Biochemist: The target is a TPR repeats containing protein from Methylacidiphilum: MGFTFSMTLNEFMDIIEKNDSPPEFLSPPLQALFFEKKGNWERAHRIVQRYEDKDCCWVHAFLHRKEGDISNSRYWYARAGKEAGEDFEAEWRSIALSLLGR

The starting nanobody, numbered sequentially along its chain, is: EVQLVESGGGLVQAGDSLRLSCTASGRTLSNLITAWFRQAPGKEREFVSVIAPLVGFTDYADSVRGRFSISADSAKNTVYLQMNSLKPEDTAVYYCAVLPGRVTFTPSSFDLYAHWGQGTQVTVSS

Structural biologist: All structures and outcomes here come from prediction, not experiment.

Biochemist: I'm worried R102Y/F105S might wreck binding. Should I be?

Structural biologist: Yes, predicted binding falls sharply. In the starting CDR3, R102 only grazes target F5 and F25, while F105 packs against F5 and pairs backbones with it. The variant has no reliable placement. Trading that aromatic ring for a small hydroxyl plausibly hurts, but the two mutations can't be separated.

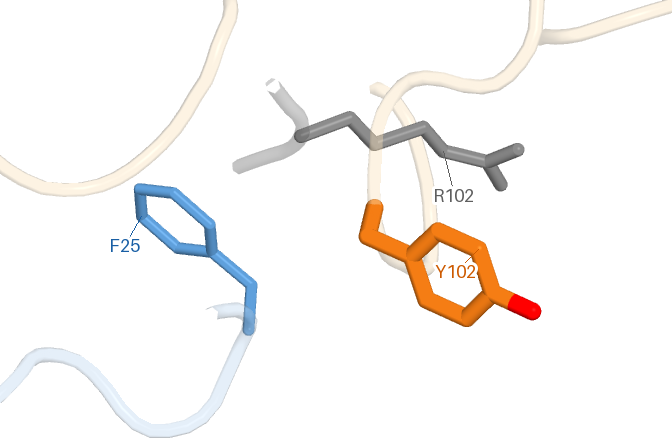
R102Y near target F25, overlaid on the earlier pose, with the old side chain gray, the new one orange and target residues blue. Only one of the repeated predictions is pictured each time, with dashes for its possible hydrogen bonds; the text follows the consensus of the predictions, so the two can differ.

Biochemist: Imagine the starting design with only P107V. How would its affinity compare?

Structural biologist: It is predicted to be far lower. This CDR3 proline rests against target F3, and with valine the model finds no convincing complex. Both are hydrophobic, so perhaps this version of the loop depends on proline's rigidity.

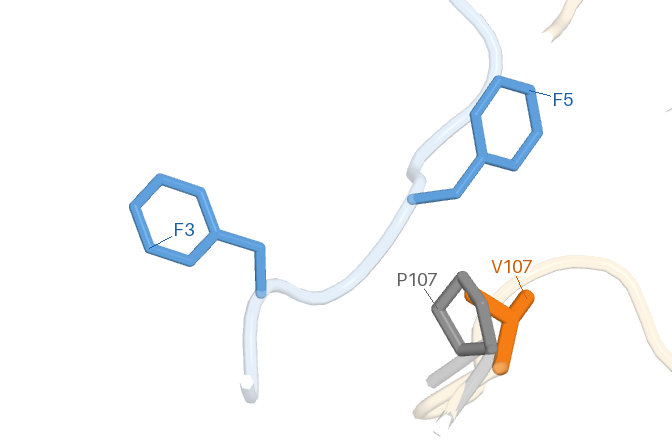
P107V overlaid on the earlier pose, with target F3 and F5.

Biochemist: Following L54E/F105Y, how does the binder compare?

Structural biologist: Its modelled binding is much worse, with no dependable pose. L54 in CDR2 lies against target I15, P23 and F25, a greasy patch that probably suits glutamate poorly. Tyrosine also adds a hydroxyl to the ring that meets target F5, so either could be responsible.

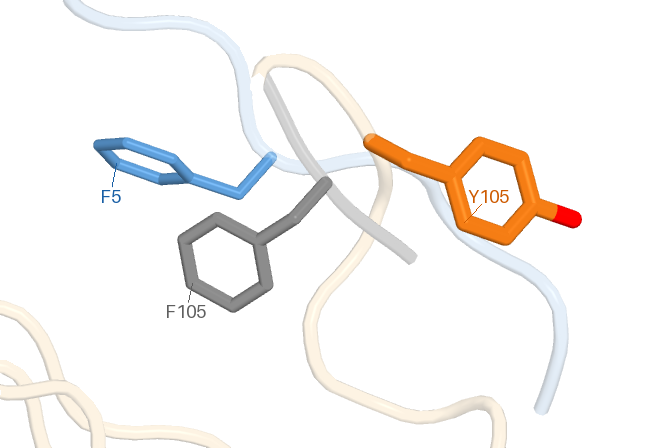
F105Y overlaid on the earlier pose, with target F5.

Biochemist: True or false: R102K/T104V would boost affinity.

Structural biologist: False; predicted affinity drops. Both CDR3 residues make only glancing contacts, T104 with target T4, F5, S6 and L100, yet the variant's placement becomes uncertain. Valine removes a hydroxyl near polar groups, but these contacts don't establish a cause.

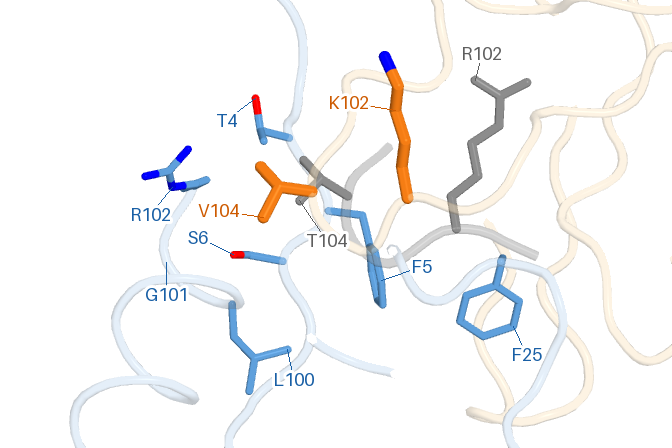
R102K/T104V, with target T4, F5, S6, F25 and L100 to R102.

Biochemist: Would you expect D59S/P100A/T104H to help it engage the target?

Structural biologist: Yes, the predicted gain is large, and this becomes the current lead. Where threonine barely reached, H104 hydrogen-bonds to target S6 and packs against the target's G101 and R102. S59 in CDR2 now brushes target F3, and A100 in CDR3 brushes target E24 and F25; neither position had steady contact before. In CDR1, R27 gains a salt bridge to target E24, and N31 packs against target P23. The credit belongs to the trio.

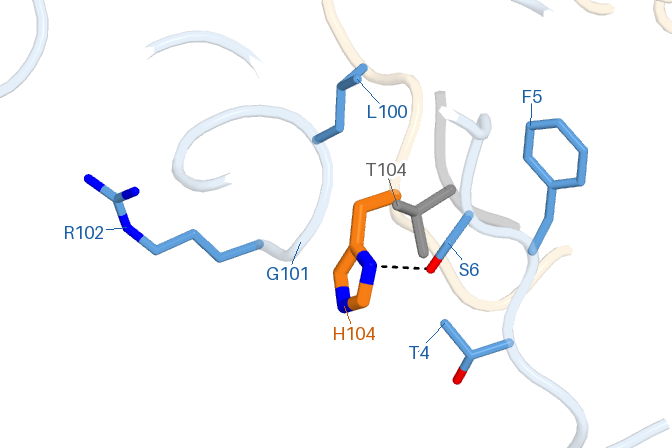
T104H, with target T4 to S6 and L100 to R102.

Biochemist: Should I worry about H104Y?

Structural biologist: Yes, binding is predicted to worsen. Tyrosine packs against the target's T4, S6, G101 and R102, but the hydrogen bond to S6 disappears. I infer that histidine's ring nitrogen is worth more here than extra bulk.

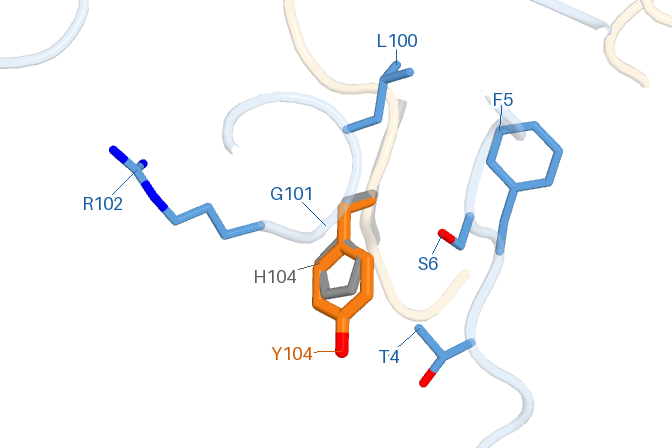
H104Y, with target T4 to S6 and L100 to R102.

Biochemist: Suppose the only change to the current lead is N31Q. What happens to affinity?

Structural biologist: It is predicted to fall. N31 in CDR1 makes backbone hydrogen bonds with target E24 and F25. Glutamine keeps the F25 bond and the packing on target P23, but loses the E24 bond, and neighboring L32 lets go of E24 too. The longer side chain may keep the loops from sitting close.

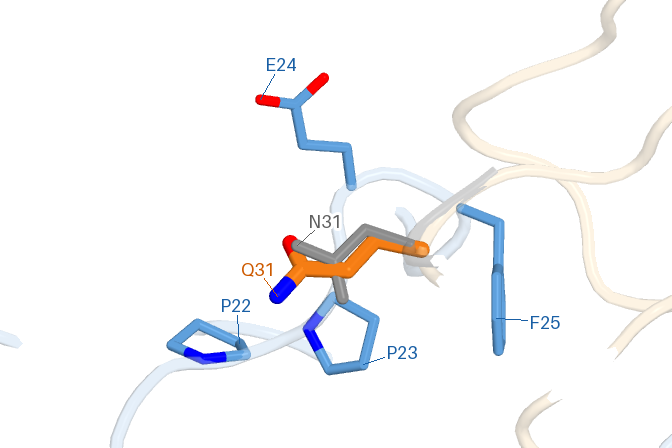
N31Q, with target P22 to F25.

Biochemist: How does the binder fare after R27N/F57I?

Structural biologist: Much worse in the prediction, with no trustworthy pose. Asparagine lacks the charge for R27's salt bridge to target E24, and isoleucine replaces a flat CDR2 ring lying against target F3 and F5. Either loss could matter.

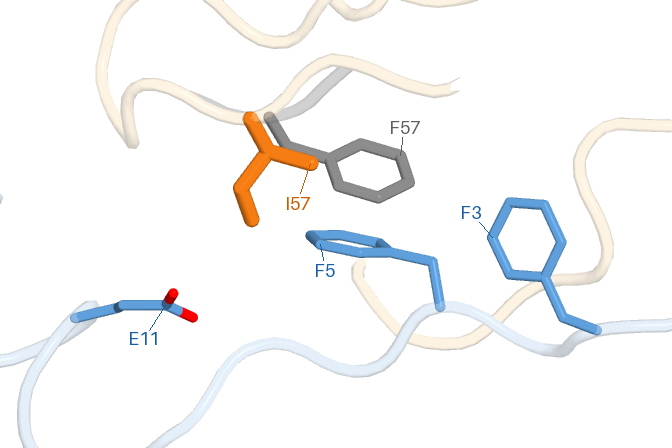
F57I, with target F3, F5 and E11.

Biochemist: True or false: V55R/F105R would raise affinity.

Structural biologist: False; computed affinity plunges, and no pose is convincing. V55 in CDR2 packs against target F5, E11 and F25, and F105 against F5. Arginine might seem to suit E11, but two long, charged side chains probably fit badly among those rings.

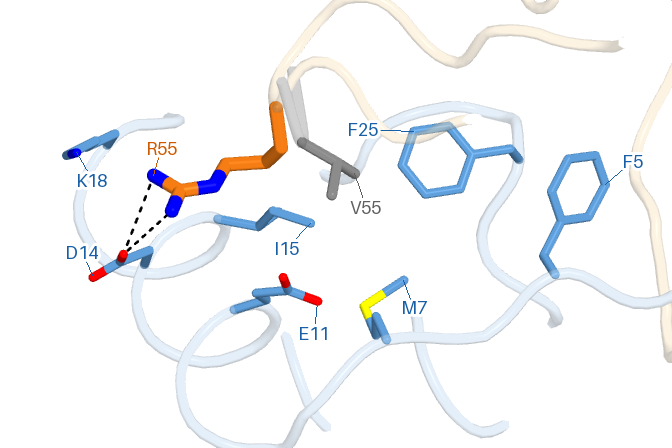
V55R, with target F5, M7, E11, D14, I15, K18 and F25.

Biochemist: Would H104Q/F105Q help engagement?

Structural biologist: No, it is predicted to hinder it badly, leaving the placement unresolved. Glutamine can form hydrogen bonds, but the pair removes both the histidine ring beside target S6 and the phenyl ring on target F5. Every variant replacing F105 has fared poorly, though always with a second mutation.

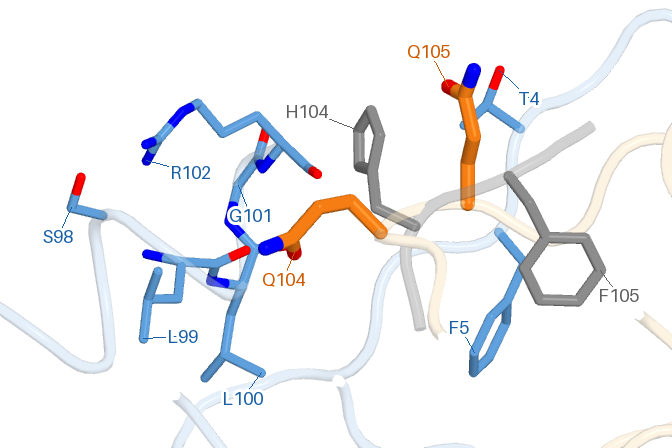
H104Q/F105Q overlaid on the earlier pose, with target T4, F5 and S98 to R102.

Biochemist: Might N31S/F57R wreck binding?

Structural biologist: No, predicted binding improves, making this the current lead. Compact S31 keeps both backbone bonds and packs against target E24 as well as P23. R57 gives up target F3 but still lies against F5, adding a salt bridge to helical E11 and a hydrogen bond to the S6 backbone. Arginine suits a spot where an aromatic ring borders an acid, though either mutation could drive the gain. Binder T106 loses its hydrogen bond to target T4.

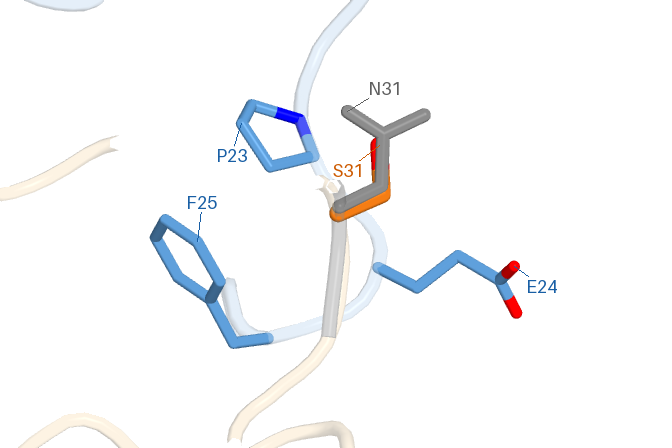
N31S, with target P23, E24 and F25.

Biochemist: Picture the current lead with R27N/S31A/V103I. How would affinity compare?

Structural biologist: It is predicted to be far lower. N27 loses the salt bridge to target E24, and A31 loses the backbone bonds to E24 and F25. In CDR3, I103 keeps valine's contacts with target M7 and F25 and also reaches L30 and L100. That extra packing apparently can't offset a loosened CDR1, or itself displaces the binder.

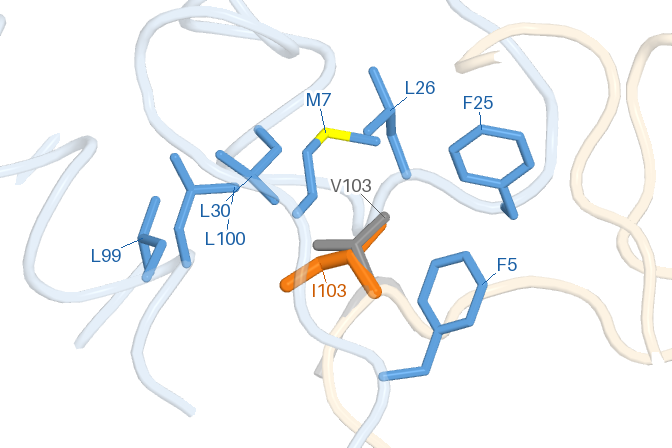
V103I, with target F5, M7, F25, L26, L30, L99 and L100.

Biochemist: And following P107V, now in the current lead?

Structural biologist: Predicted binding is comparable, so proline stays. Valine keeps the packing against target F3 and F5 and, having the amide hydrogen that proline lacks, can add the backbone bond now seen with F3. The same mutation was very damaging in the starting design; perhaps the contacts gained since then steady the loop.

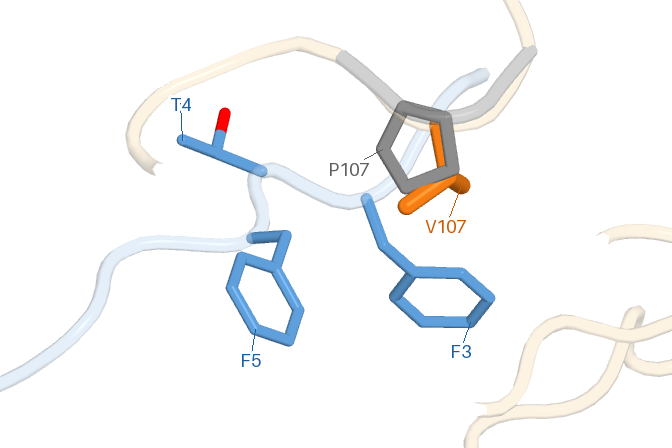
P107V, with target F3, T4 and F5.

Biochemist: True or false: T106I would strengthen binding.

Structural biologist: False; predicted affinity goes down. T106 in CDR3 packs only against target G2, whereas isoleucine packs against F5 and makes backbone bonds with T4 and F5. That looks like a gain, so the contacts don't explain the result.

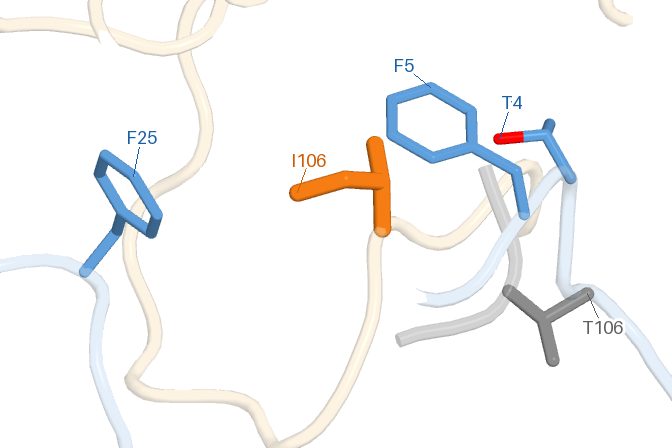
T106I, with the old binder overlaid on the new pose, beside target T4, F5 and F25.

Biochemist: Would you expect R102K alone to help?

Structural biologist: No, modelled engagement is about unchanged, and arginine stays. Either residue bonds to target F25 through its backbone, so the side chain seems secondary. That casts suspicion on T104V in the earlier pair, although the background differed.

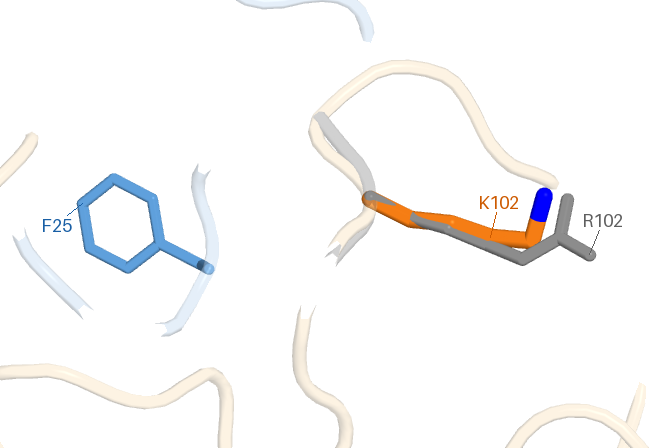
R102K, with target F25.

Biochemist: Is I33A anything to worry about?

Structural biologist: Yes, binding is predicted to weaken greatly. I33 in CDR1 packs against target F25, and alanine makes no steady contact. Binder V55 also loses F25, while S31 and L32 lose contacts with target E24. Isoleucine's bulk seems to support this whole patch.

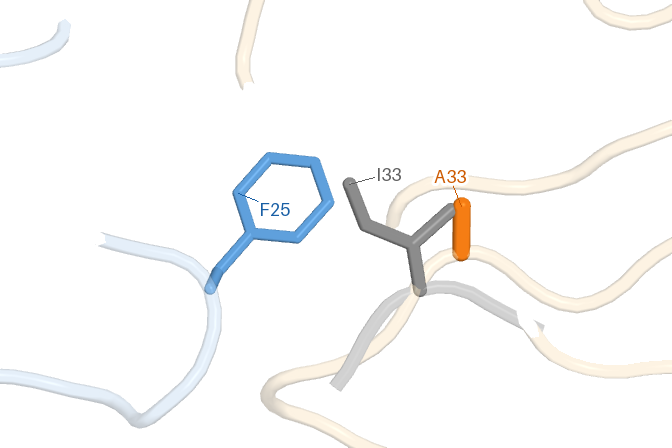
I33A, with target F25.

Biochemist: Imagine changing only L32Y. How would affinity compare?

Structural biologist: It is predicted to be higher, so this becomes the current lead. Both CDR1 side chains pack against target E24, and no new contact explains the gain. A broad ring with a polar tip may simply suit glutamate better than leucine does.

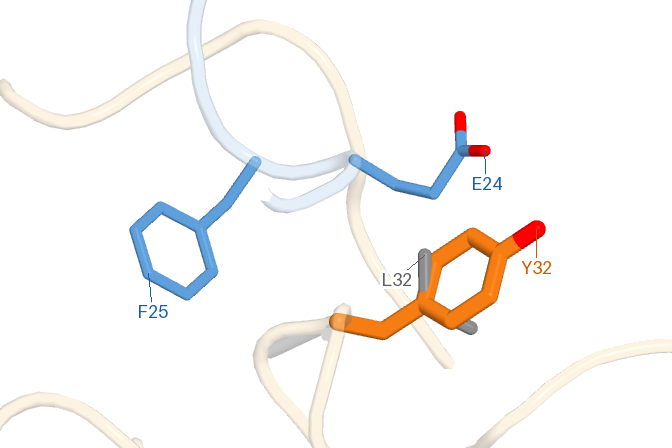
L32Y, with target E24 and F25.

Biochemist: Following R27K, how does binding compare?

Structural biologist: It is predicted to be about the same, so arginine stays. Lysine only skims target E24, and the salt bridge is gone. That bridge therefore seems dispensable, at least with a positive charge retained, and we can't assume its loss explains the R27N variants.

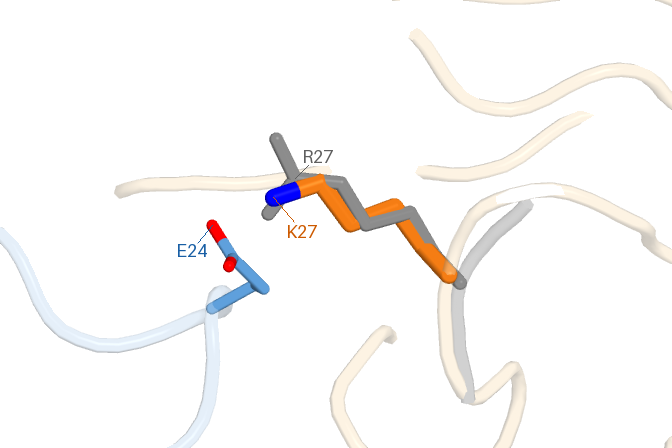
R27K, with target E24.

Biochemist: Which design is best overall?

Structural biologist: The one carrying N31S/L32Y/F57R/D59S/P100A/T104H, with a confidently modelled interface and far better predicted binding than the start: EVQLVESGGGLVQAGDSLRLSCTASGRTLSSYITAWFRQAPGKEREFVSVIAPLVGRTSYADSVRGRFSISADSAKNTVYLQMNSLKPEDTAVYYCAVLAGRVHFTPSSFDLYAHWGQGTQVTVSS

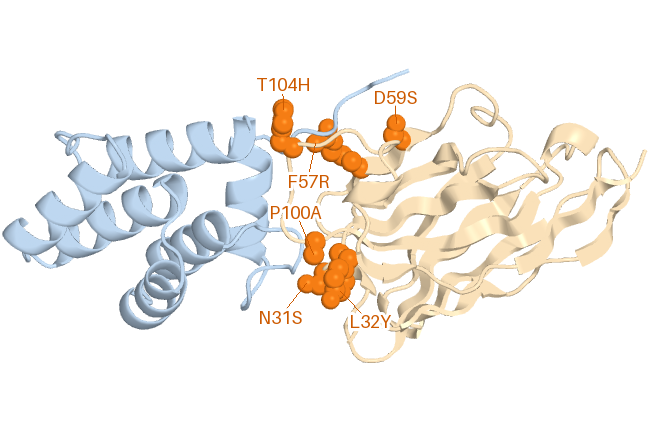
The whole final complex, with the target pale blue, the binder pale orange and the changed side chains as orange spheres.

Biochemist: So what does this target want from a binder?

Structural biologist: The predictions favor gripping two of its loops. Along target F3 to M7, binder V103 and F105 pair backbones with M7 and F5, while F105 and P107 supply hydrophobic packing. Histidine suits binder position 104, bonding to target S6, and arginine suits 57, spanning target F5 and E11.

At target P23 to F25, they favor a small polar residue at binder position 31, tyrosine at 32, and hydrophobic bulk from I33, L54 and V55 around F25. The binder's G101 and R102 add backbone bonds, and lysine serves about as well as arginine at 27 or 102.

They disfavor shrinking binder I33, lengthening 31 to glutamine, tyrosine at 104 and isoleucine at 106. Polar or charged replacements at 54, 55 and 105 also look risky, though that evidence comes only from combined mutations.